# Substitutions in a minibinder against a cupin domain-containing protein

Target, a cupin domain-containing protein: MHITRLADAKPFDPPGHRGVGPVRLQGGETAPTEGITVALSHYLPGGQAEMAPQPAETVYVVVAGELVVISEGTEETLRLYDSAHFTAGTLRQVTNRTQLPASILVIRPTGG

Starting binder, 71 residues: MLTKKEKEIQKLIRIIKATTKAINDLSIILYNFIKNGNGDDEEIVKKYIKLIEEALDYLIKYLYKLYKALK

Computed backbone of the complex, before any changes:
């Protein structure tokens, strides 16, 4: 069992993200995993991930606030505990259109 | 039953509280990142300082809105 405390989670800077603070919970150098990585991304109001392909099969789970996801010609608002699944290469944009911070878990395979 | 003004004040307080929590969380993450010897990663440090600055500006904006609503 390996525990990553949130305060010790390492930040990283994915390209095409503005007003977004992602941290690695599991699957980084200090918390290596065999098949699953988990990040927690904080979106300030107006924060955005630009339209870009998912690097691997991806699941989002909203854990605070709400986020708008645009993918495959549709726009969906994800609220607390809503989740979304994306195949690798699926284009998506994510935006916090609210006045409250929002957060998602981002779950991907290792090496994706 | 809440008035329009009381509903607005409750919304402002909720925004202020959530933004304060985000600032605290981001600040602790940045502090620990630097404390653990990663302070030479200038891109990450600058990004998190900028995120905290944006959140602080947002907090100040909503503090003034709360003041105006209470006045």
């Amino acid at each position: 069992m390996h525990i990553t405390r949130l305060a010790d989670a390492k930040p990283f800077d994915p390209p095409g993200h503005r007003g977004v603070g992602p941290v690695r919970l599991q699957g980084g150098e200090t918390a290596p995993t065999e098949g699953i990585t988990v990040a927690l991304s904080h979106y300030l109001p107006g924060g955005q991930a630009e339209m870009a392909p998912q690097p691997a099969e991806t699941v989002y789970v909203v854990v605070a606030g709400e986020l708008v996801v645009i993918s495959e010609g549709t726009e969906e608002t994800l609220r607390l505990y809503d989740s979304a699944h994306f195949t690798a290469g699926t284009l998506r944009q994510v935006t916090n259109r609210t006045q409250l911070p929002a957060s998602i878990l981002v779950i991907r395979p290792t090496g994706g | 039953m809440l008035t329009k003004k009381e509903k607005e004040i409750q919304k402002l307080i909720r925004i202020i509280k959530a933004t304060t929590k985000a600032i605290n969380d981001l600040s602790i993450i940045l502090y620990n990142f630097i404390k653990n010897g990663n302070g030479d990663d200038e891109e990450i440090v600058k990004k998190y300082i900028k995120l905290i600055e944006e959140a602080l500006d947002y907090l100040i904006k909503y503090l003034y809105k709360l003041y105006k609503a209470l006045k």

The site combined two parts of the target: an early stretch from L6 to V23, including exposed P11 and acidic D13, and a patch formed by H42, L44, P45, Q99, L100 and P101. The binder lay across them with two helices, the first supplying contacts from K11 to F33 and the second from I44 to Y62.

Nothing was measured: all structures and outcomes here came from a prediction model. Each candidate was made from the running best and compared with it, and substitutions were carried forward only where stated.

## Candidate 1

For Y58W with Y62D, the model expected binding to hold about level. Both helix 2 tyrosines had hydrogen-bonded to target Q99. W58 kept only the packing on target P45, D62 made no steady contact, and binder K11 also let go of Q99. These bonds therefore seemed dispensable here.

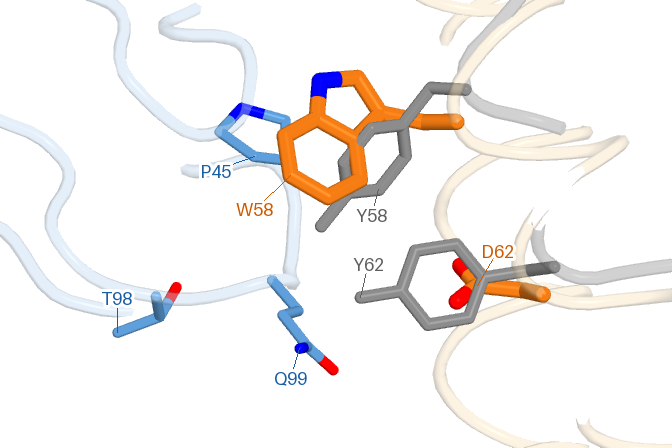
Y58W and Y62D beside target P45, T98 and Q99, with old side chains gray, new ones orange and target residues blue, as in all close-ups. Dashes in these pictures mark polar contacts in a single prediction; the discussion ignores those that don't recur across predictions.

## Candidate 2

The binder with A22Q and Y48M was predicted to outbind the running best, and replaced it. On helix 1, the longer Q22 reached target L44 as well as P101. On helix 2, M48 still covered target P11 but gave up the tyrosine's contact with G21 and backbone bond to P22. The extra reach may have helped, though neither substitution was tested alone.

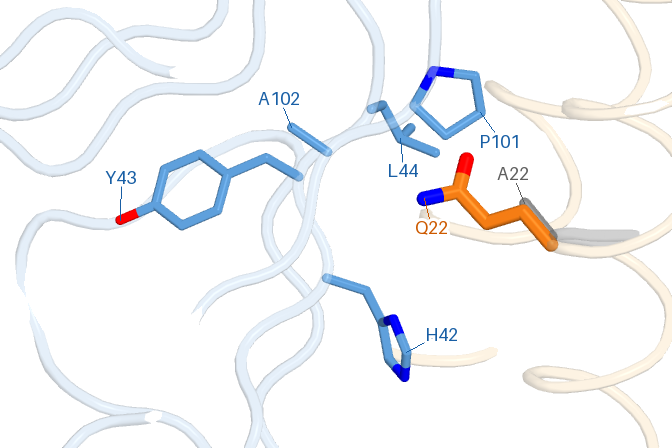
A22Q with target H42, L44 and P101.

## Candidate 3

Change: F33W, M48Q and E54T. Predicted effect on the binder's hold on the target: looser. W33 still lay against target K10 and P11, Q48 stayed on P11, and T54 gained packing on L44. Binder Y58 shifted from target Q99 to the P45 backbone. These exchanges did not clearly explain the decline.

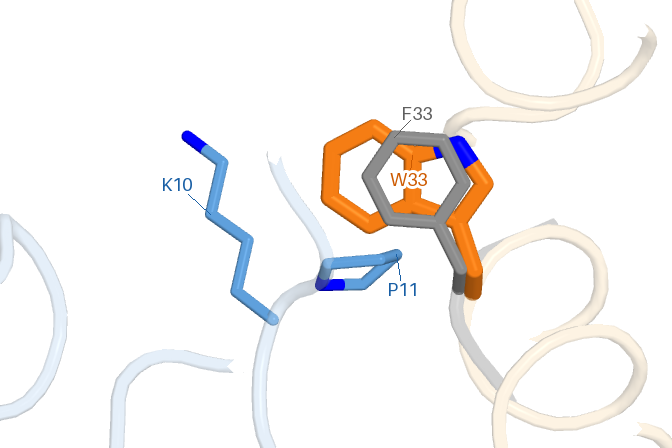
F33W with target K10 and P11.

## Candidate 4

The binder was changed by I29M and A55Y. What followed for predicted binding was severe impairment, with no reliable placement on the target. Binder I29 had nestled among target A7, P11 and V23, while A55 had only grazed L44. Flexible methionine may have fitted poorly, or tyrosine may have crowded the interface.

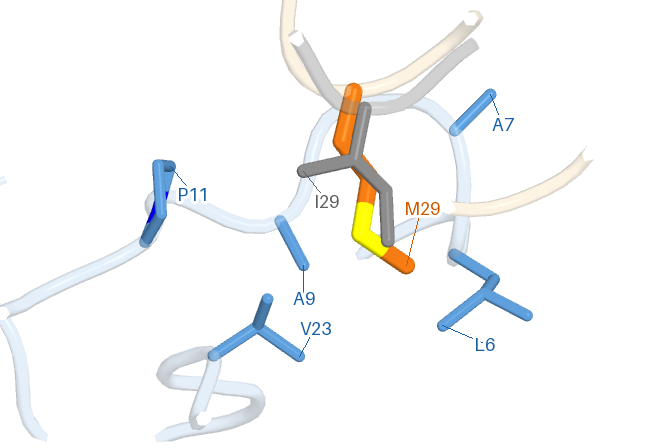
I29M with target A7, P11 and V23.

## Candidate 5

For Q22E with Y62W, the model foresaw little change in binding. E22 left target L44 and P101 to pack against and hydrogen-bond with H42. W62 replaced a hydrogen bond to target Q99 with packing. Each position apparently traded one useful contact for another.

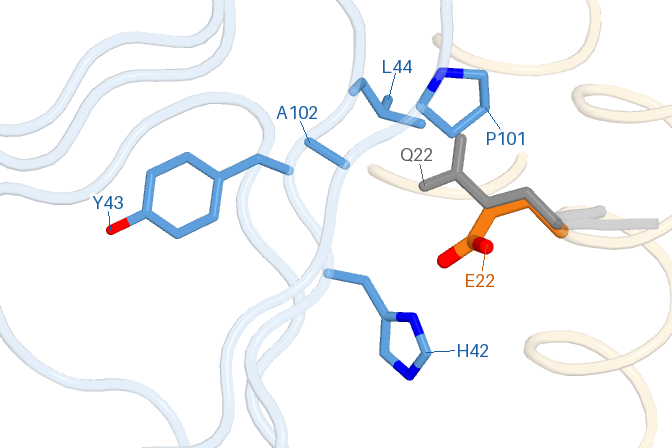
Q22E with target H42, L44 and P101.

## Candidate 6

The binder with I15V and Y58R fell far below the running best in predicted binding, and its position became uncertain. Binder I15 had covered target Q99 and L100, while Y58 had rested on P45 and Q99. Shortening one side chain and swapping the other's ring for a flexible charge plausibly undermined this end of the interface.

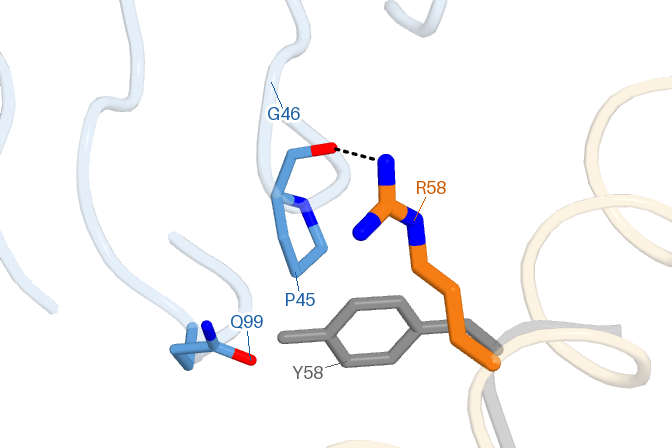
Y58R with target P45, G46 and Q99.

## Candidate 7

Change: M48Y and L56I. Effect on the modelled hold: neither tighter nor looser. The restored tyrosine regained target G21 and the P22 backbone, while position 56 made no steady contact either way. This hinted that Q22 had mattered more than M48 in candidate 2.

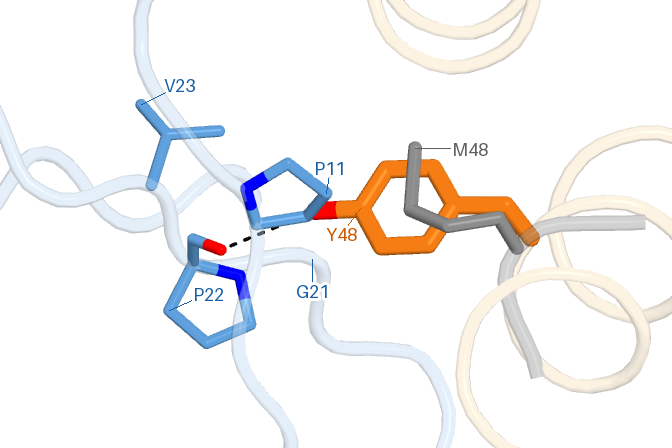
M48Y with target P11, G21 and P22.

## Candidate 8

M48Q and L56T were introduced together, with no net effect on predicted binding. Q48 only brushed target P11, T56 stayed off the interface, and binder N38 gained a hydrogen bond to target K10. Position 48 looked tolerant, making M48Q a less likely cause of candidate 3's decline.

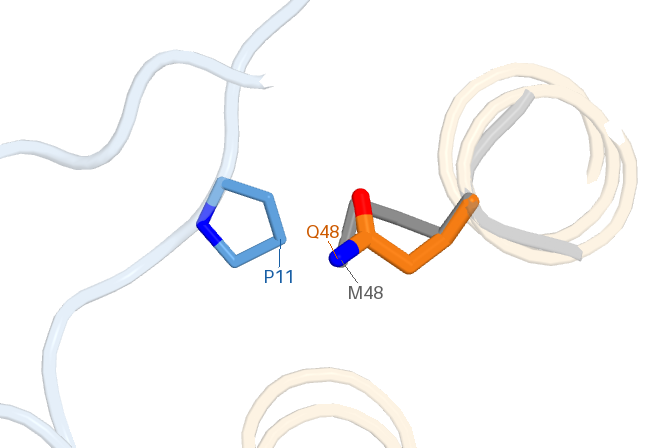
M48Q with target P11.

## Candidate 9

For I13E, E43K and A55L, the model expected binding to rise, and this became the running best. Binder E43 had sat near the like charge of target D13, whereas K43 formed a salt bridge with it. L55 packed on target L44, which alanine had scarcely reached. Binder E13 made no steady contact. Charge relief and added hydrophobic packing could both have contributed.

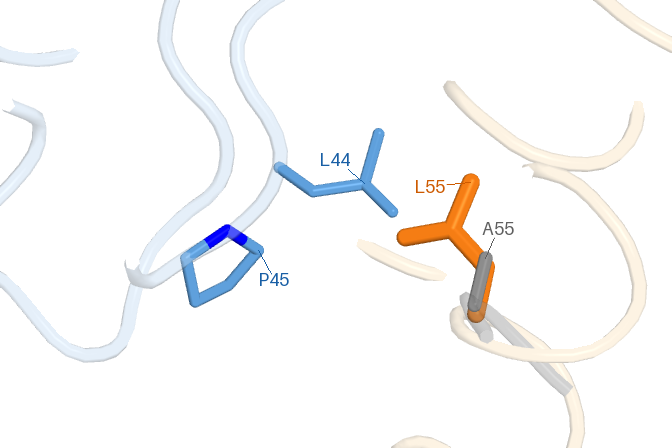
A55L with target L44 and P45.

## Candidate 10

The binder with L51I and Y58F was predicted to underperform the running best by a wide margin. Binder L51 had spanned target G19, V20 and L44, but isoleucine, which branches nearer the backbone, reached only L44. F58 kept its packing and lost the bond to the target's Q99 backbone. Since candidate 1 had tolerated losing that bond, suspicion fell more on position 51.

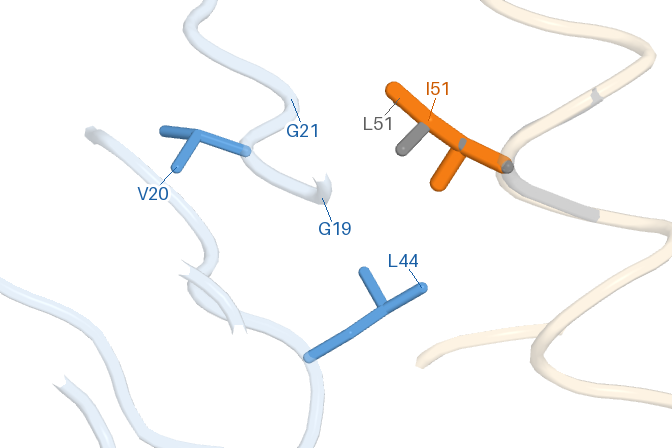
L51I with target G19, V20 and L44.

## Candidate 11

Change: K43I and I44L. Effect on the predicted hold: essentially none. The binder's new leucine covered target P11, F12 and D13 as isoleucine had. I43 gave up the salt bridge to D13, suggesting that a positive charge here was optional.

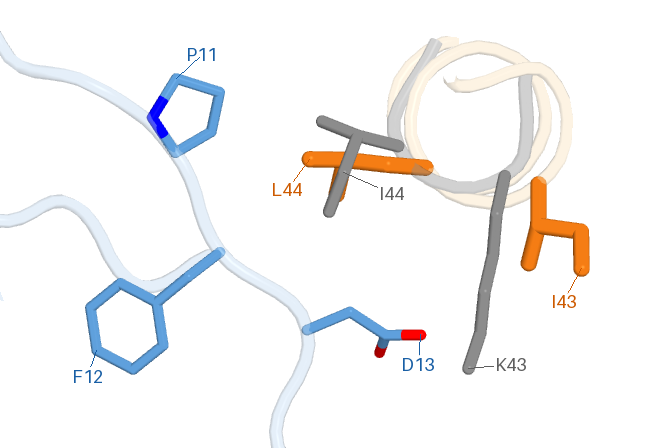
I44L and K43I with target P11, F12 and D13.

## Candidate 12

The binder received I15S and K43L, and its predicted binding was impaired. Small, polar S15 hardly reached target Q99 and L100, and binder K11 and Y58 lost Q99 too. L43 gave up the salt bridge to target D13, but that loss had just been tolerated, so position 15 was the likelier cause.

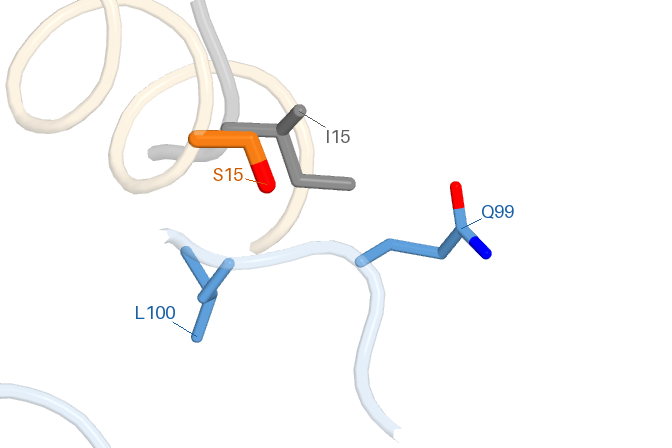
I15S with target Q99 and L100.

## Candidate 13

For I28V, I29K and K47T, the model expected binding to fall sharply and found no convincing pose. The two isoleucines had covered target A7, with I29 also touching L6, P11 and V23, a nonpolar surface ill suited to lysine. Threonine could not reproduce binder K47's salt bridge to target D13. Any of these losses could have contributed.

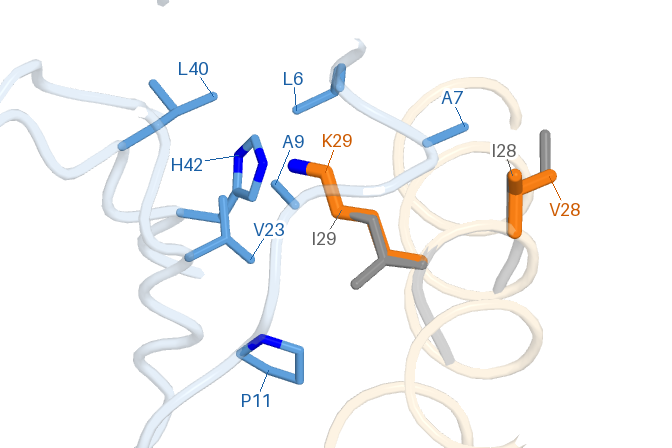
I29K and I28V, laid onto the earlier design's pose, with target L6, A7, P11 and V23.

## Candidate 14

The binder with I15Y and F33S trailed the running best in predicted binding. Y15 kept target L100 but lost Q99, and S33 made little contact with target P11, where phenylalanine had packed. Poorer fit at either end of helix 1 could have accounted for this.

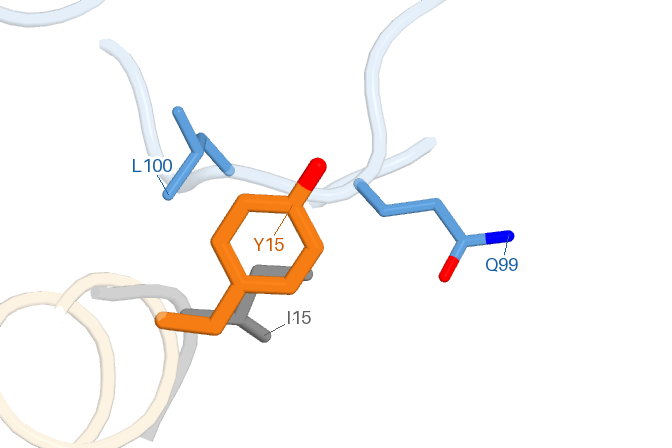
I15Y with target Q99 and L100.

## Candidate 15

Change: I29A, K47V and L51H. Effect on the computed hold: much looser. A29 only skimmed the target patch around A7 and P11, and V47 lost both the D13 salt bridge and the V20 backbone bond. H51 kept leucine's partners and added target G21, evidently without offsetting the damage.

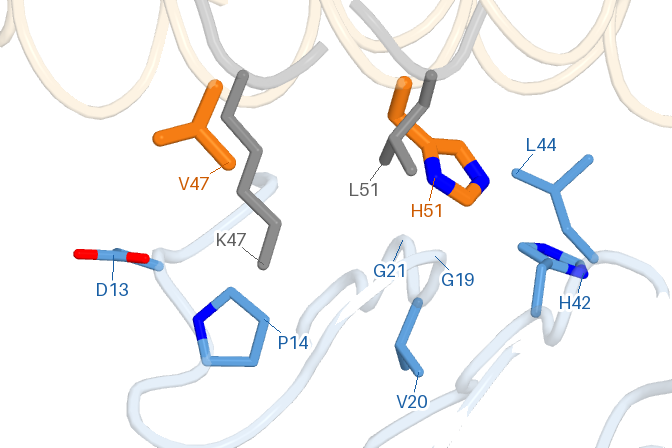
L51H and K47V with target D13, G19, V20, G21 and L44.

## Candidate 16

The binder was changed by I29M and I44R. Predicted binding suffered heavily, and no dependable pose emerged. Both isoleucines had packed on target P11, a ring that favors nonpolar neighbors over arginine. This second collapse involving I29M implicated it further, without isolating it.

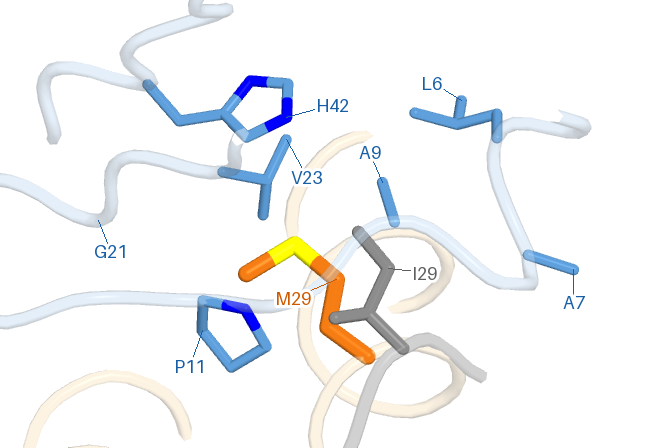
I29M with target L6, A7, P11 and V23.

## Candidate 17

For N32Y with K47E, the model anticipated a steep drop in binding. Y32 packed on target A7 but lost asparagine's bond to its backbone. E47 made no steady contact, abandoning target D13 and V20. Repulsion from D13 was a plausible contributor.

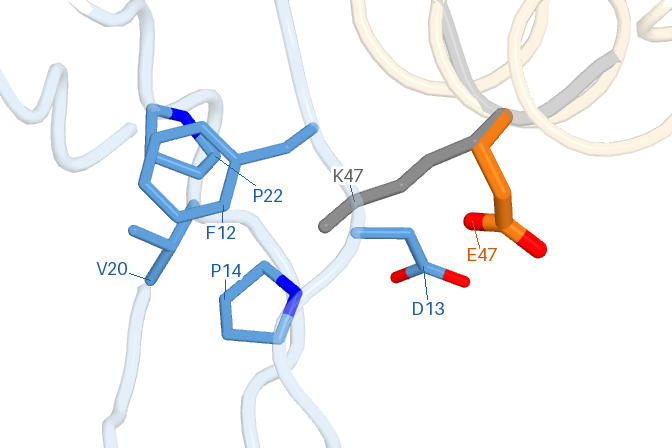
K47E with target D13, P14 and V20.

## Candidate 18

The binder with Q22K and I28V was predicted to bind far more weakly than the running best and could not be placed with confidence. Binder Q22 had packed on target H42 and P101, and I28 on A7. Lysine may have been too long or unfavorably charged, or valine too short.

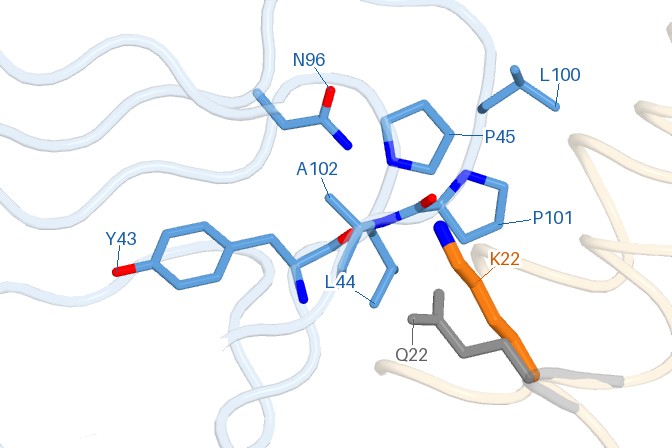
Q22K, laid onto the earlier design's pose, with target L44, L100 and P101.

## Candidate 19

Change: L26F and E54Y. Effect on the predicted hold: tighter, so both were kept. Binder L26 had touched only target H42, whereas F26 also covered G21 and L44. Y54 packed on target L44, which glutamate had scarcely touched, and hydrogen-bonded to the P45 backbone. Binder Q22 traded target P101 for a bond to H42. The two rings probably helped by enclosing L44 more fully, though their shares were unresolved.

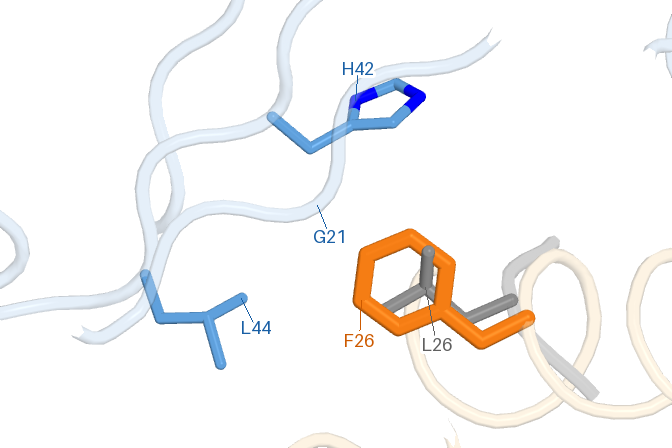
L26F with target G21, H42 and L44.

## The best design

Candidate 19 was the best overall, with a confidently modelled interface and far better predicted binding than the start. It carried I13E, A22Q, L26F, E43K, Y48M, E54Y and A55L.

Final binder: MLTKKEKEIQKLERIIKATTKQINDFSIILYNFIKNGNGDDEKIVKKMIKLIEYLLDYLIKYLYKLYKALK

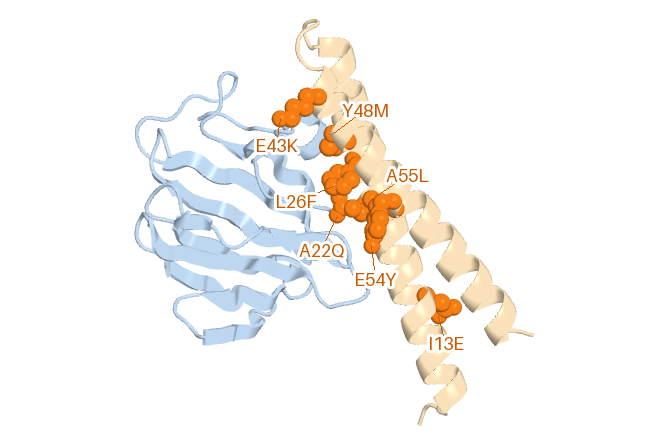
The whole final complex, with the target pale blue, the binder pale orange and side chains that differ from the start as orange spheres.

## What this target wants

The predictions favored hydrophobic coverage of target L44, supplied by binder F26, L51, Y54 and L55, with glutamine or glutamate at 22 beside target H42. Around target A7 and P11, they favored keeping I28, I29, N32 and F33, with isoleucine or leucine at 44. At the other end, they favored I15 against target Q99 and L100, and tyrosine or tryptophan at 58 against P45. Near target D13, they favored lysine at 47 and either lysine or a neutral residue at 43. Binder positions 48, 56 and 62 were more forgiving.

The predictions argued against acidic residues facing target D13, replacing binder I15, I29 or K47, shortening I28, and using isoleucine at 51. Positive charges at 22, 29, 44 and 58 all accompanied a loss of the modelled pose. Because substitutions always came in groups, each single-position preference remained an inference.